# Antibody substitutions at a strand surface of nerve growth factor

The target was human beta-nerve growth factor, a secreted protein that supports neuron survival. The site lay mainly along its beta strands, mixing hydrophobic and basic side chains.

Target sequence: SSSHPIFHRGEFSVCDSVSVWVGDKTTATDIKGKEVMVLGEVNINNSVFKQYFFETKCRDPNPVDSGCRGIDSKHWNSYCTTTHTFVKALTMDGKQAAWRFIRIDTACVCVLSRKAVRRA

Starting antibody Fv: VH: QVQLVQSGAEVKKPGASVKVSCKASGYNFLASFMNWVRQATGQGLEWMGWMLIALGITGYAQKFQGRVTMTRNTSISTAYMELSSLRSEDTAVYYCARHELTGNLSNDLGMDVWGQGTTVTVSS VL: QSVLTQPPSVSAAPGQKVTISCSGSSSNIGDDDVYWYQQLPGTAPKLLIYSNNKRASGIPDRFSGSKSGTSATLGITGLQTGDEADYYCGTLDQALDNAHVFGGGTKLTVL

The predicted pose of the binder on its target:
Amino acid sequence: SSSHPIFHRGEFSVCDSVSVWVGDKTTATDIKGKEVMVLGEVNINNSVFKQYFFETKCRDPNPVDSGCRGIDSKHWNSYCTTTHTFVKALTMDGKQAAWRFIRIDTACVCVLSRKAVRRA
Amino acid sequence: QVQLVQSGAEVKKPGASVKVSCKASGYNFLASFMNWVRQATGQGLEWMGWMLIALGITGYAQKFQGRVTMTRNTSISTAYMELSSLRSEDTAVYYCARHELTGNLSNDLGMDVWGQGTTVTVSS
Amino acid sequence: QSVLTQPPSVSAAPGQKVTISCSGSSSNIGDDDVYWYQQLPGTAPKLLIYSNNKRASGIPDRFSGSKSGTSATLGITGLQTGDEADYYCGTLDQALDNAHVFGGGTKLTVL
């Protein structure tokens, strides 16, 4: 069943991605490369205050056997990879609370490298 | 109706400690951050740290690490800031200032309600 | 020296317009929202502008804020003698473990 995306006249994604709201993050890497604790929720009486992050990552690094869809596999190695961005989150570093930039998954992109000449 | 009322002026000798109180009313004290900001005479504002009231967790400015302790008593909606090993350069007006939690834990950090200030004088 | 740089004073006549600048860096204004505070003589600071350009509750629309790159500006039109105060910009600074930082303040004199 389904809701399939509507494609316009033979258009396909080079890489397939999935997006989710993540509401259960407990750790993350900050912009300085350090692991910090993420305060995922704060309970106040019967109310819950949560942090949510909209993340987008690759569904599959190889949507076709040769890597990315639509790449000339004779001349290129390819694969899909998840890229990152930074967003502010309420975090703990030891006992020190602060709003810090943390790394989250933001997109799925195709990475190319050229195959060796004379071997194709 | 939203109000922060601070304890009265203090005179201290160098080496002593001071504890300033900040009583909140008119809003949900637990669903907020409390900041402490000081201002020496003729000088600008200096942030000392903050507390997420519901959890009692703190973040202190590096300059005050080891000398400042922020606490709260949720049953009387009161936040406290204690500064130890006082020096003459700690003479200042000390303010509490809040910002509220919103639906998601948002990073809107505007200090929209301030206490009246507490003058602390450190002199020999 | 303040992390955020403001002119120490500005002045203008009643009814005129004034702007107050706040210069920072990529680790503060460049990545974070700017807040503006008014401090009338003998009183606690009062929030004027949050999230770069939004007025706090009860603040008249002759106060405005803007941000471009690593600089922010507070604008005040229709100056009144009651606007005579010190004005501070504030933000977070990543280089200081995301501490709040303030400008040194700008004294506004209304002629």

All structures and binding effects described here were computed, not measured. Antibody residues carry VH or VL, and unprefixed residues belong to the target. Numbering is sequential along each chain. Each mutant was built on the running best, initially the starting design, and compared with it.

## VH W50V, VL D97Y and VL N98L

VH W50 lay against L90, A98 and W99 and hydrogen-bonded to the A97 backbone. VL D97 formed a salt bridge with R100, while VL N98 touched W99 and R100.

With these substitutions present, predicted binding appeared greatly diminished. No reliable pose emerged, so the loss of aromatic packing and charge pairing was only a plausible explanation.

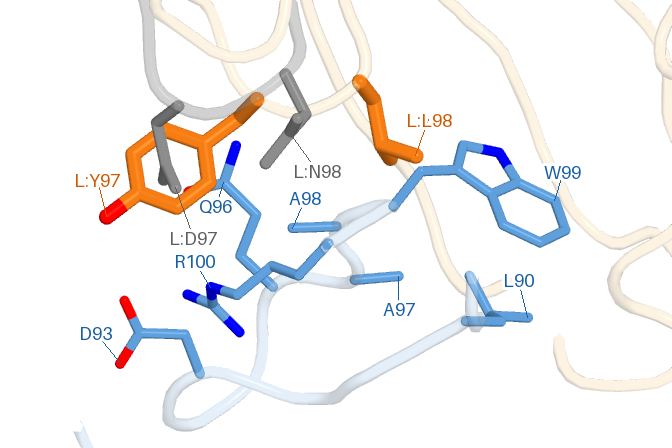
VL N98L and VL D97Y near W99 and R100, with old side chains gray, new ones orange and target residues blue. The close-ups each come from a single predicted structure, whose polar contacts are dashed; the text follows the consensus of the predictions, so the two can differ.

## VH G103M, VH L105T and VL L92W

VH L105 rested on F49 and Q51 and made a backbone hydrogen bond with K50. VH G103 grazed F49, and VL L92 grazed W99.

Once these substitutions were in, computed affinity was lower. VH M103 met F49, VH T105 moved to W99, and VL W92 only brushed K88. Threonine may have been too small and polar to replace leucine, although contacts also shifted around I44.

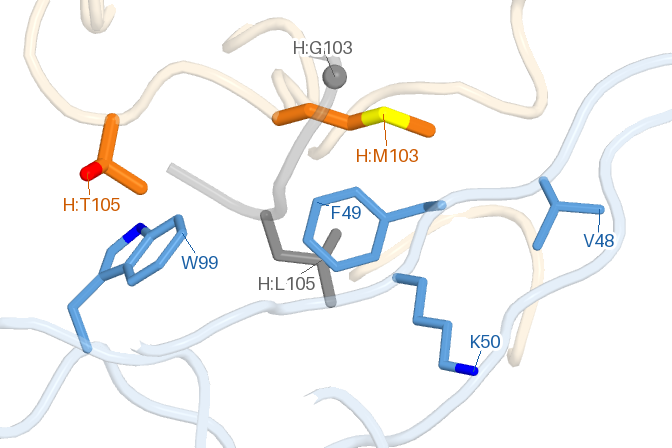
VH L105T and VH G103M near F49, K50 and W99, with the old binder overlaid on the new pose.

## VH S32A, VH N107R and VL N98G

VH S32 had no lasting contact, and VH N107 touched K88 and W99. VL N98 lay against W99 and R100, hydrogen-bonding to the W99 backbone.

When these substitutions were made, predicted recognition improved slightly, and the mutant became the running best. VH R107 added a hydrogen bond to the K88 backbone, VL G98 only skimmed W99, and VH A32 stayed clear. The new bond or reduced crowding might have helped.

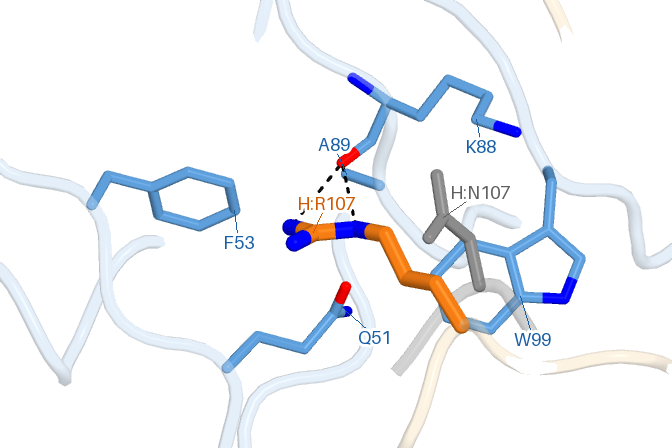
VH N107R beside K88, A89 and W99.

## VH L101I, VH N104V and VH L105W

In this CDR-H3 stretch, VH L101 grazed I44, VH N104 brushed K50 through Y52, and VH L105 covered F49 and Q51.

Affinity was expected to stay about level, so the running best stood. VH I101 met F49, VH V104 met K50, and VH W105 spread across L39, V42, F49 through Q51 and L90. The patch apparently had room for a large ring, but broader contact brought no net gain.

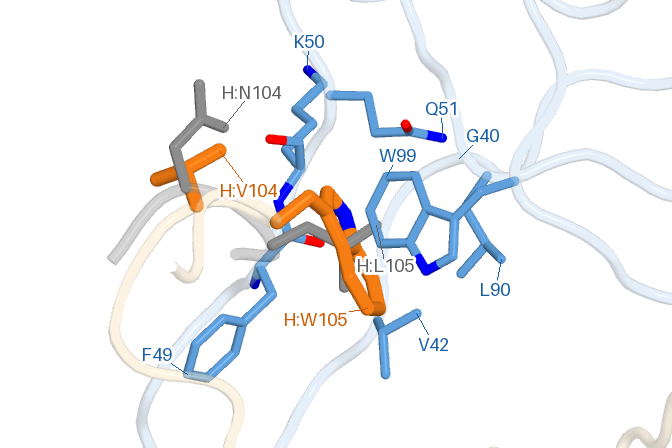
VH L105W and VH N104V near V42, F49, K50 and L90.

## VH W50Y, VH N104V and VL D97W

VH W50 bonded to the A97 backbone and touched A98 and W99. VH N104 skimmed K50 through Y52, and VL D97 paired with R100.

This mutant was predicted to bind far more weakly, and its pose was too uncertain to interpret. Tyrosine may not reproduce tryptophan's hydrogen-bond geometry, but replacing the aspartate could equally have been responsible.

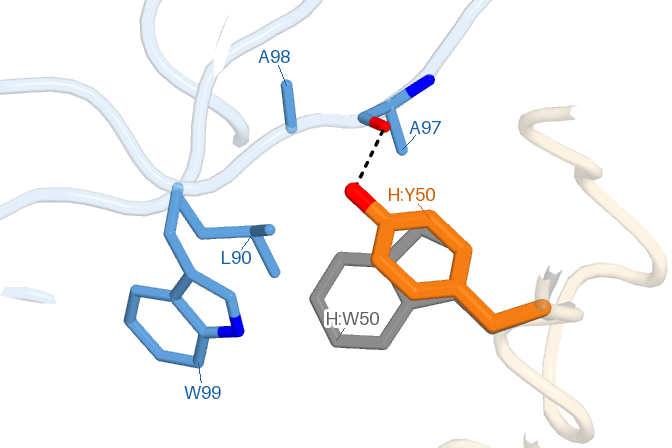
VH W50Y beside L90, A97, A98 and W99.

## VH G103Y, VH N104L and VL Q94E

VH G103 lightly touched F49, as VH N104 did K50 through Y52. VL Q94 sat against F101.

Computed affinity came out essentially flat, and the mutant was set aside. VL E94 kept F101, adding a salt bridge with K88 and a backbone hydrogen bond to K32. VH L104 covered F49 and K50, while VH Y103 found no steady partner. VH L105 traded F49 and Q51 for W21 and Y52, so gains and losses may have cancelled.

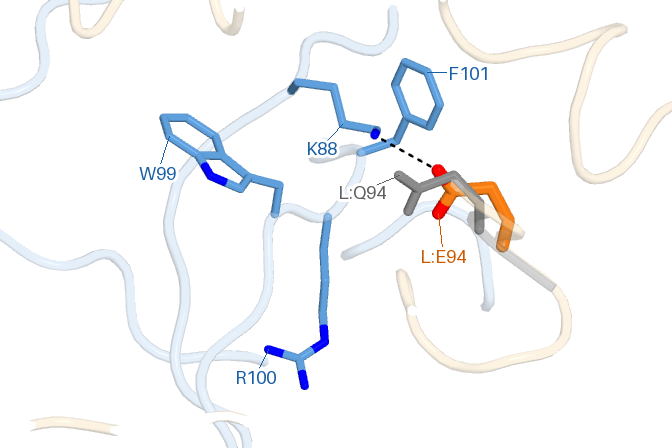
VL Q94E near K88, R100 and F101.

## VH D108P and VL D31L

VH D108 had no stable contact, while VL D31 lay against F101.

In the presence of this pair, modelled binding appeared enhanced, giving a new running best. VH P108 nestled against K88 and W99, and VL L31 reached both I31 and F101. Nonpolar side chains probably suited these surfaces better than carboxylates, which are costly to pull out of water. Neither substitution was tested alone.

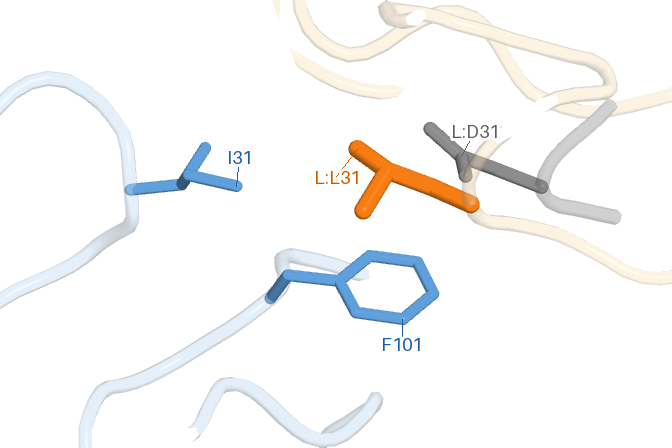
VL D31L beside the target's I31 and F101.

## VH P108I, VL L31W and VL G98I

VH P108 contacted K88 and W99, VL L31 contacted I31 and F101, and VL G98 grazed A98 and W99.

Once all were enlarged, predicted affinity was much lower. The new residues kept those partners, and VL W31 added F86. However, VH W50 lost A98, VH I57 lost M92, and VH T58 lost its backbone bond with A97. The added bulk may have pushed CDR-H2 out of place.

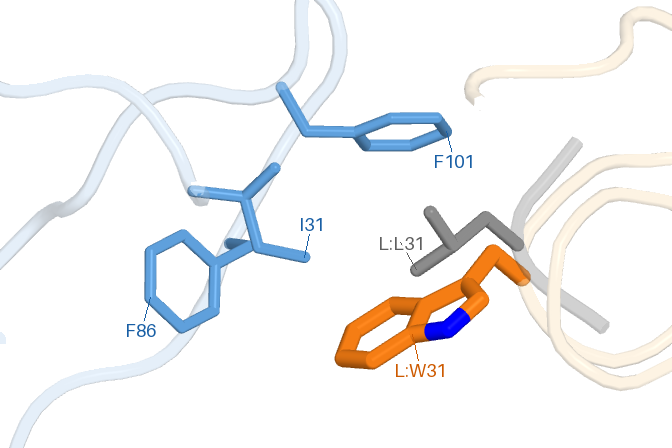
VL L31W near the target's I31, F86 and F101.

## VH T58Y, VH G103E and VL Q94I

VH T58 paired backbones with A97, and VH G103 brushed F49 and K50. VL Q94 touched I31, R100 and F101 and hydrogen-bonded to the W99 and F101 backbones.

With these substitutions made, modelled recognition deteriorated slightly. VH Y58 added a backbone bond with K95, as did VH E103 with K50 and VL I94 with K32. Isoleucine's side chain could not replace glutamine's hydrogen bonds, which perhaps outweighed those gains.

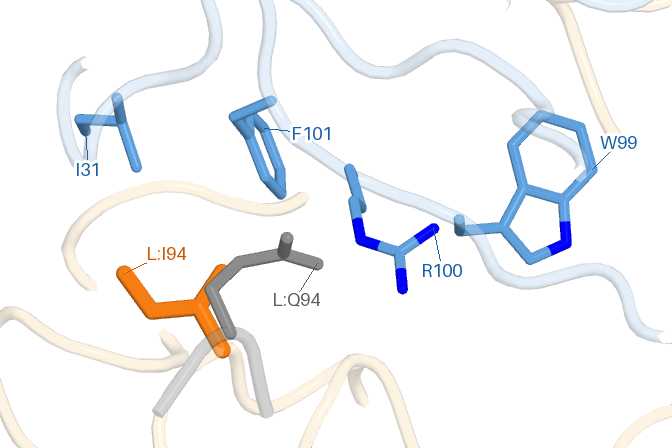
VL Q94I among I31, W99, R100 and F101.

## VH G59I, VL L31M and VL D97W

VH G59 skimmed Q96 and A97, and VL L31 covered I31 and F101. VL D97 paired with R100, close to the like-charged D93.

In this case, affinity was expected to fall sharply. Without a trustworthy pose, new contacts could not be assigned. Crowding beside Q96 and loss of the salt bridge were both possible causes.

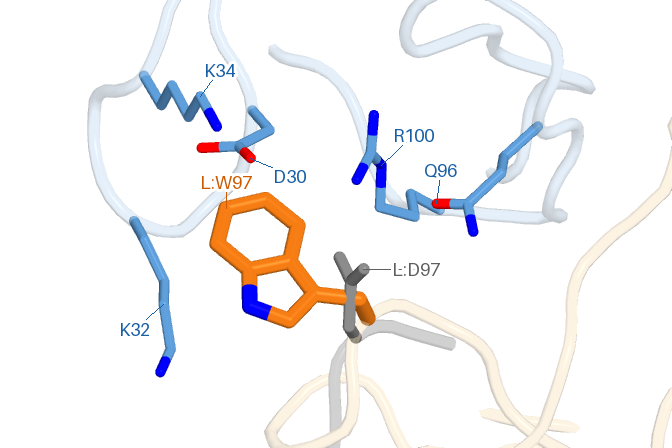
VL D97W near K32, Q96 and R100.

## VH L30R, VH T58Q and VH G59W

VH L30 leaned on I44, VH T58 shared a backbone bond with A97, and VH G59 grazed Q96 and A97.

These substitutions were predicted to weaken binding. VH R30 kept I44 and bonded to the N43 backbone, while VH W59 pressed against Q96 and A98. VH Q58 lost the A97 bond, and VH W50 lost packing with L90 and A97. Replacing glycine with a bulky ring may have pried the backbones apart.

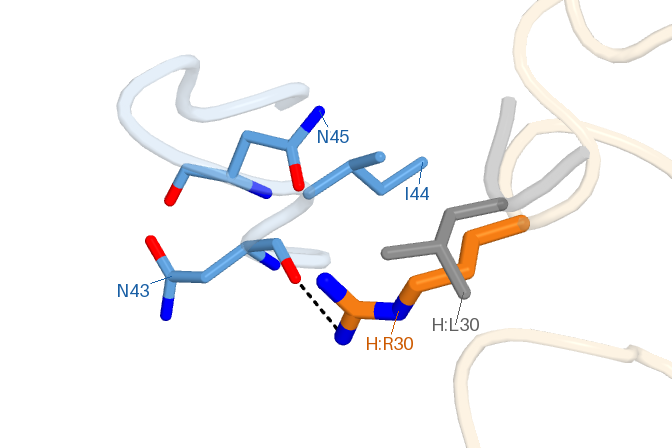
VH L30R beside N43, I44 and N45.

## VH S106L and VL Q94M

VH S106 lightly touched Q51, K88, A89 and W99. VL Q94 contacted I31, R100 and F101 and bonded to the W99 and F101 backbones.

Computed affinity came out slightly down. VH L106 reached F53 and A89, while VL M94 kept R100 and F101 and made a backbone bond to K32. Losing glutamine's hydrogen bonds, or some VH W50 packing, could have explained the dip.

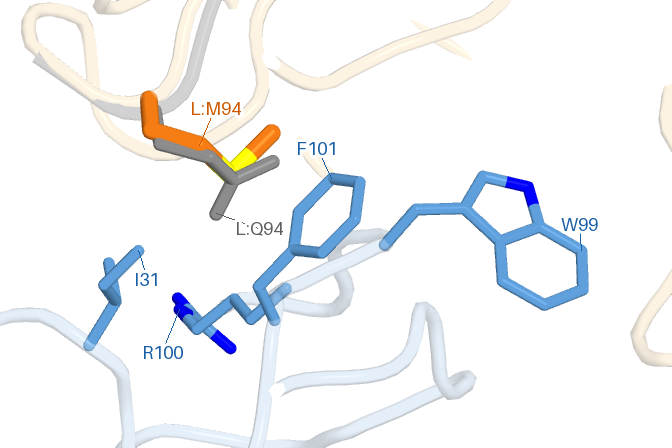
VL Q94M among I31, W99, R100 and F101.

## VH T102S, VH G103R and VH R107L

All had only glancing contacts: VH T102 with F49, VH G103 with F49 and K50, and VH R107, by now, with W99.

With these substitutions present, predicted binding appeared slightly enhanced, and the mutant became the running best. VH R103 settled against F49 and VH L107 against K88, while VH S102 still grazed F49. Arginine and lysine both have hydrocarbon stems, so closer packing may have contributed.

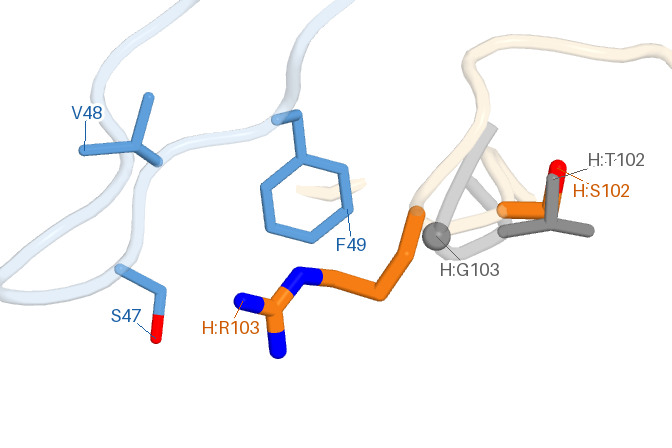
VH G103R and VH T102S near S47, V48 and F49.

## VH E100P and VH L107Q

VH E100 made no steady contact, and VH L107 rested on K88.

Once this pair was in, modelled affinity was about unchanged, and the running best stood. VH P100 remained unengaged, and VH Q107 only brushed W99. New packing of VH H99 with W99 and VH L105 with L90 may have offset the lost contact.

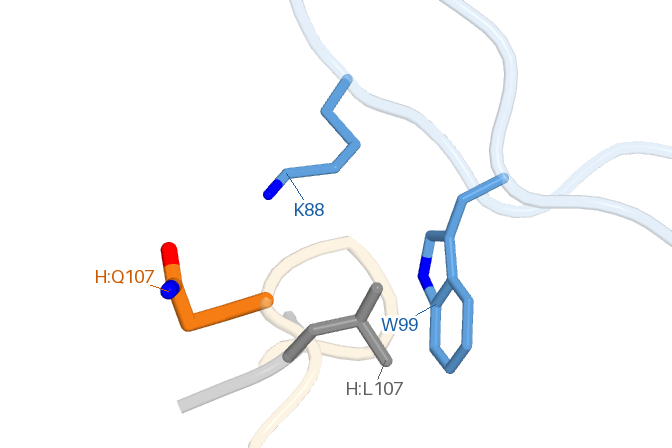
VH L107Q near K88 and W99.

## VH T58Y, VH S106T and VL D97S

VH T58 bonded to the A97 backbone, VH S106 skimmed W99, and VL D97 paired with R100.

When these substitutions were made, predicted recognition deteriorated. Both VH positions kept their contacts, but VL S97 only grazed K32, A98 and R100. The missing salt bridge was the likeliest cause, since serine is uncharged and adds no bulk.

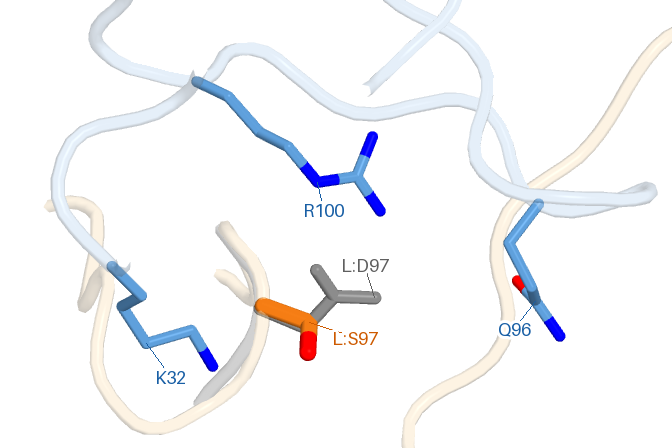
VL D97S near K32, Q96 and R100.

## VH L55W, VH L105Q and VL D97T

VH L55 touched V42, VH L105 covered V42 and F49 through Q51, and VL D97 held its salt bridge with R100.

Affinity was expected to decrease with this combination. VH W55 spread over L39, V42, F49 and L90 and bonded to the G40 backbone. VH Q105 disengaged, however, and VL T97 merely brushed A98 and R100. Those losses probably outweighed the tryptophan's contacts.

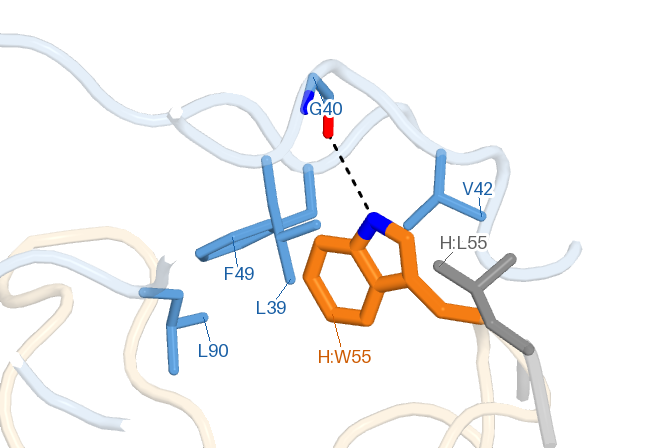
VH L55W near L39, G40, V42, F49 and L90.

## VH H99E

VH H99 had no persistent contact with the target.

This lone substitution was predicted to strengthen binding slightly and was kept. VH E99 lay against the target's W99, VH L55 gained L39, and VH L105 gained L90, although VL D32 lost packing with K88. No new salt bridge appeared, so a subtle settling of the loops seemed plausible.

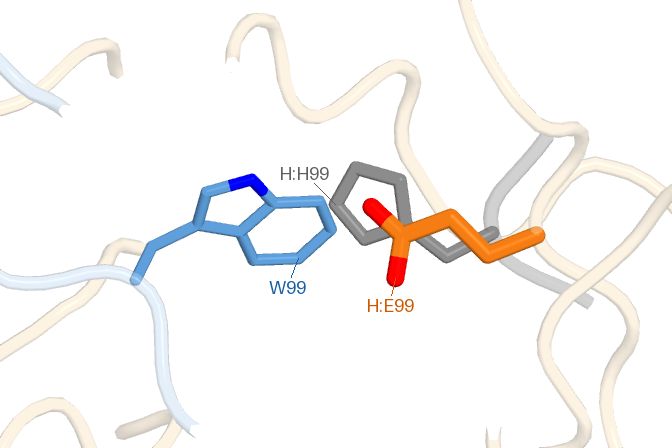
VH H99E beside the target's W99.

## The overall best design

The top-ranked variant carried VH S32A, VH H99E, VH T102S, VH G103R, VH N107L, VH D108P, VL D31L and VL N98G. Its predicted binding was far better than the start's, with moderate confidence in the modelled interface.

Final sequence: VH: QVQLVQSGAEVKKPGASVKVSCKASGYNFLAAFMNWVRQATGQGLEWMGWMLIALGITGYAQKFQGRVTMTRNTSISTAYMELSSLRSEDTAVYYCAREELSRNLSLPLGMDVWGQGTTVTVSS VL: QSVLTQPPSVSAAPGQKVTISCSGSSSNIGLDDVYWYQQLPGTAPKLLIYSNNKRASGIPDRFSGSKSGTSATLGITGLQTGDEADYYCGTLDQALDGAHVFGGGTKLTVL

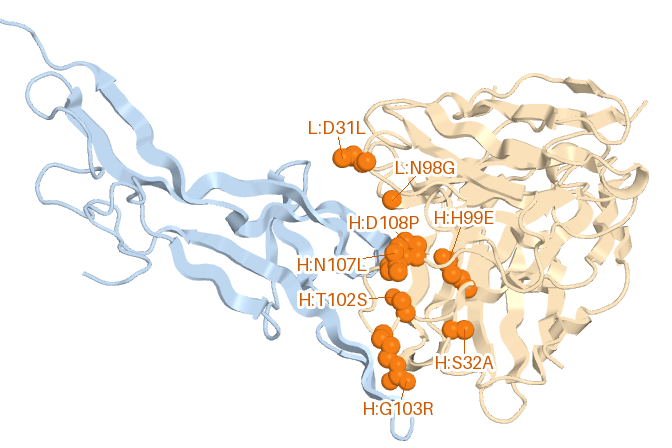
The final complex, with the target pale blue, the antibody pale orange and side chains that differ from the start as orange spheres.

## What this target wants from a binder

The predictions favored a close fit along A97 through F101, with tryptophan at VH 50, backbone pairing from VH T58, and glycine at VH 59 and VL 98. They also favored aspartate at VL 97, facing R100. Every mutant replacing it fared worse, although each carried other substitutions.

Around this core, the models preferred nonpolar side chains: leucine at VL 31 for I31 and F101, proline at VH 108 for K88 and W99, and leucine at VH 105 near F49, where tryptophan was also tolerated. VL 94 seemed best kept polar, as glutamine or glutamate.

The predictions argued against polar residues at VH 105 and added bulk near A97 and A98. Larger side chains often gained contacts while their neighbors lost some, so preserving the existing backbone bonds and charge pairing appeared to matter more than covering extra surface.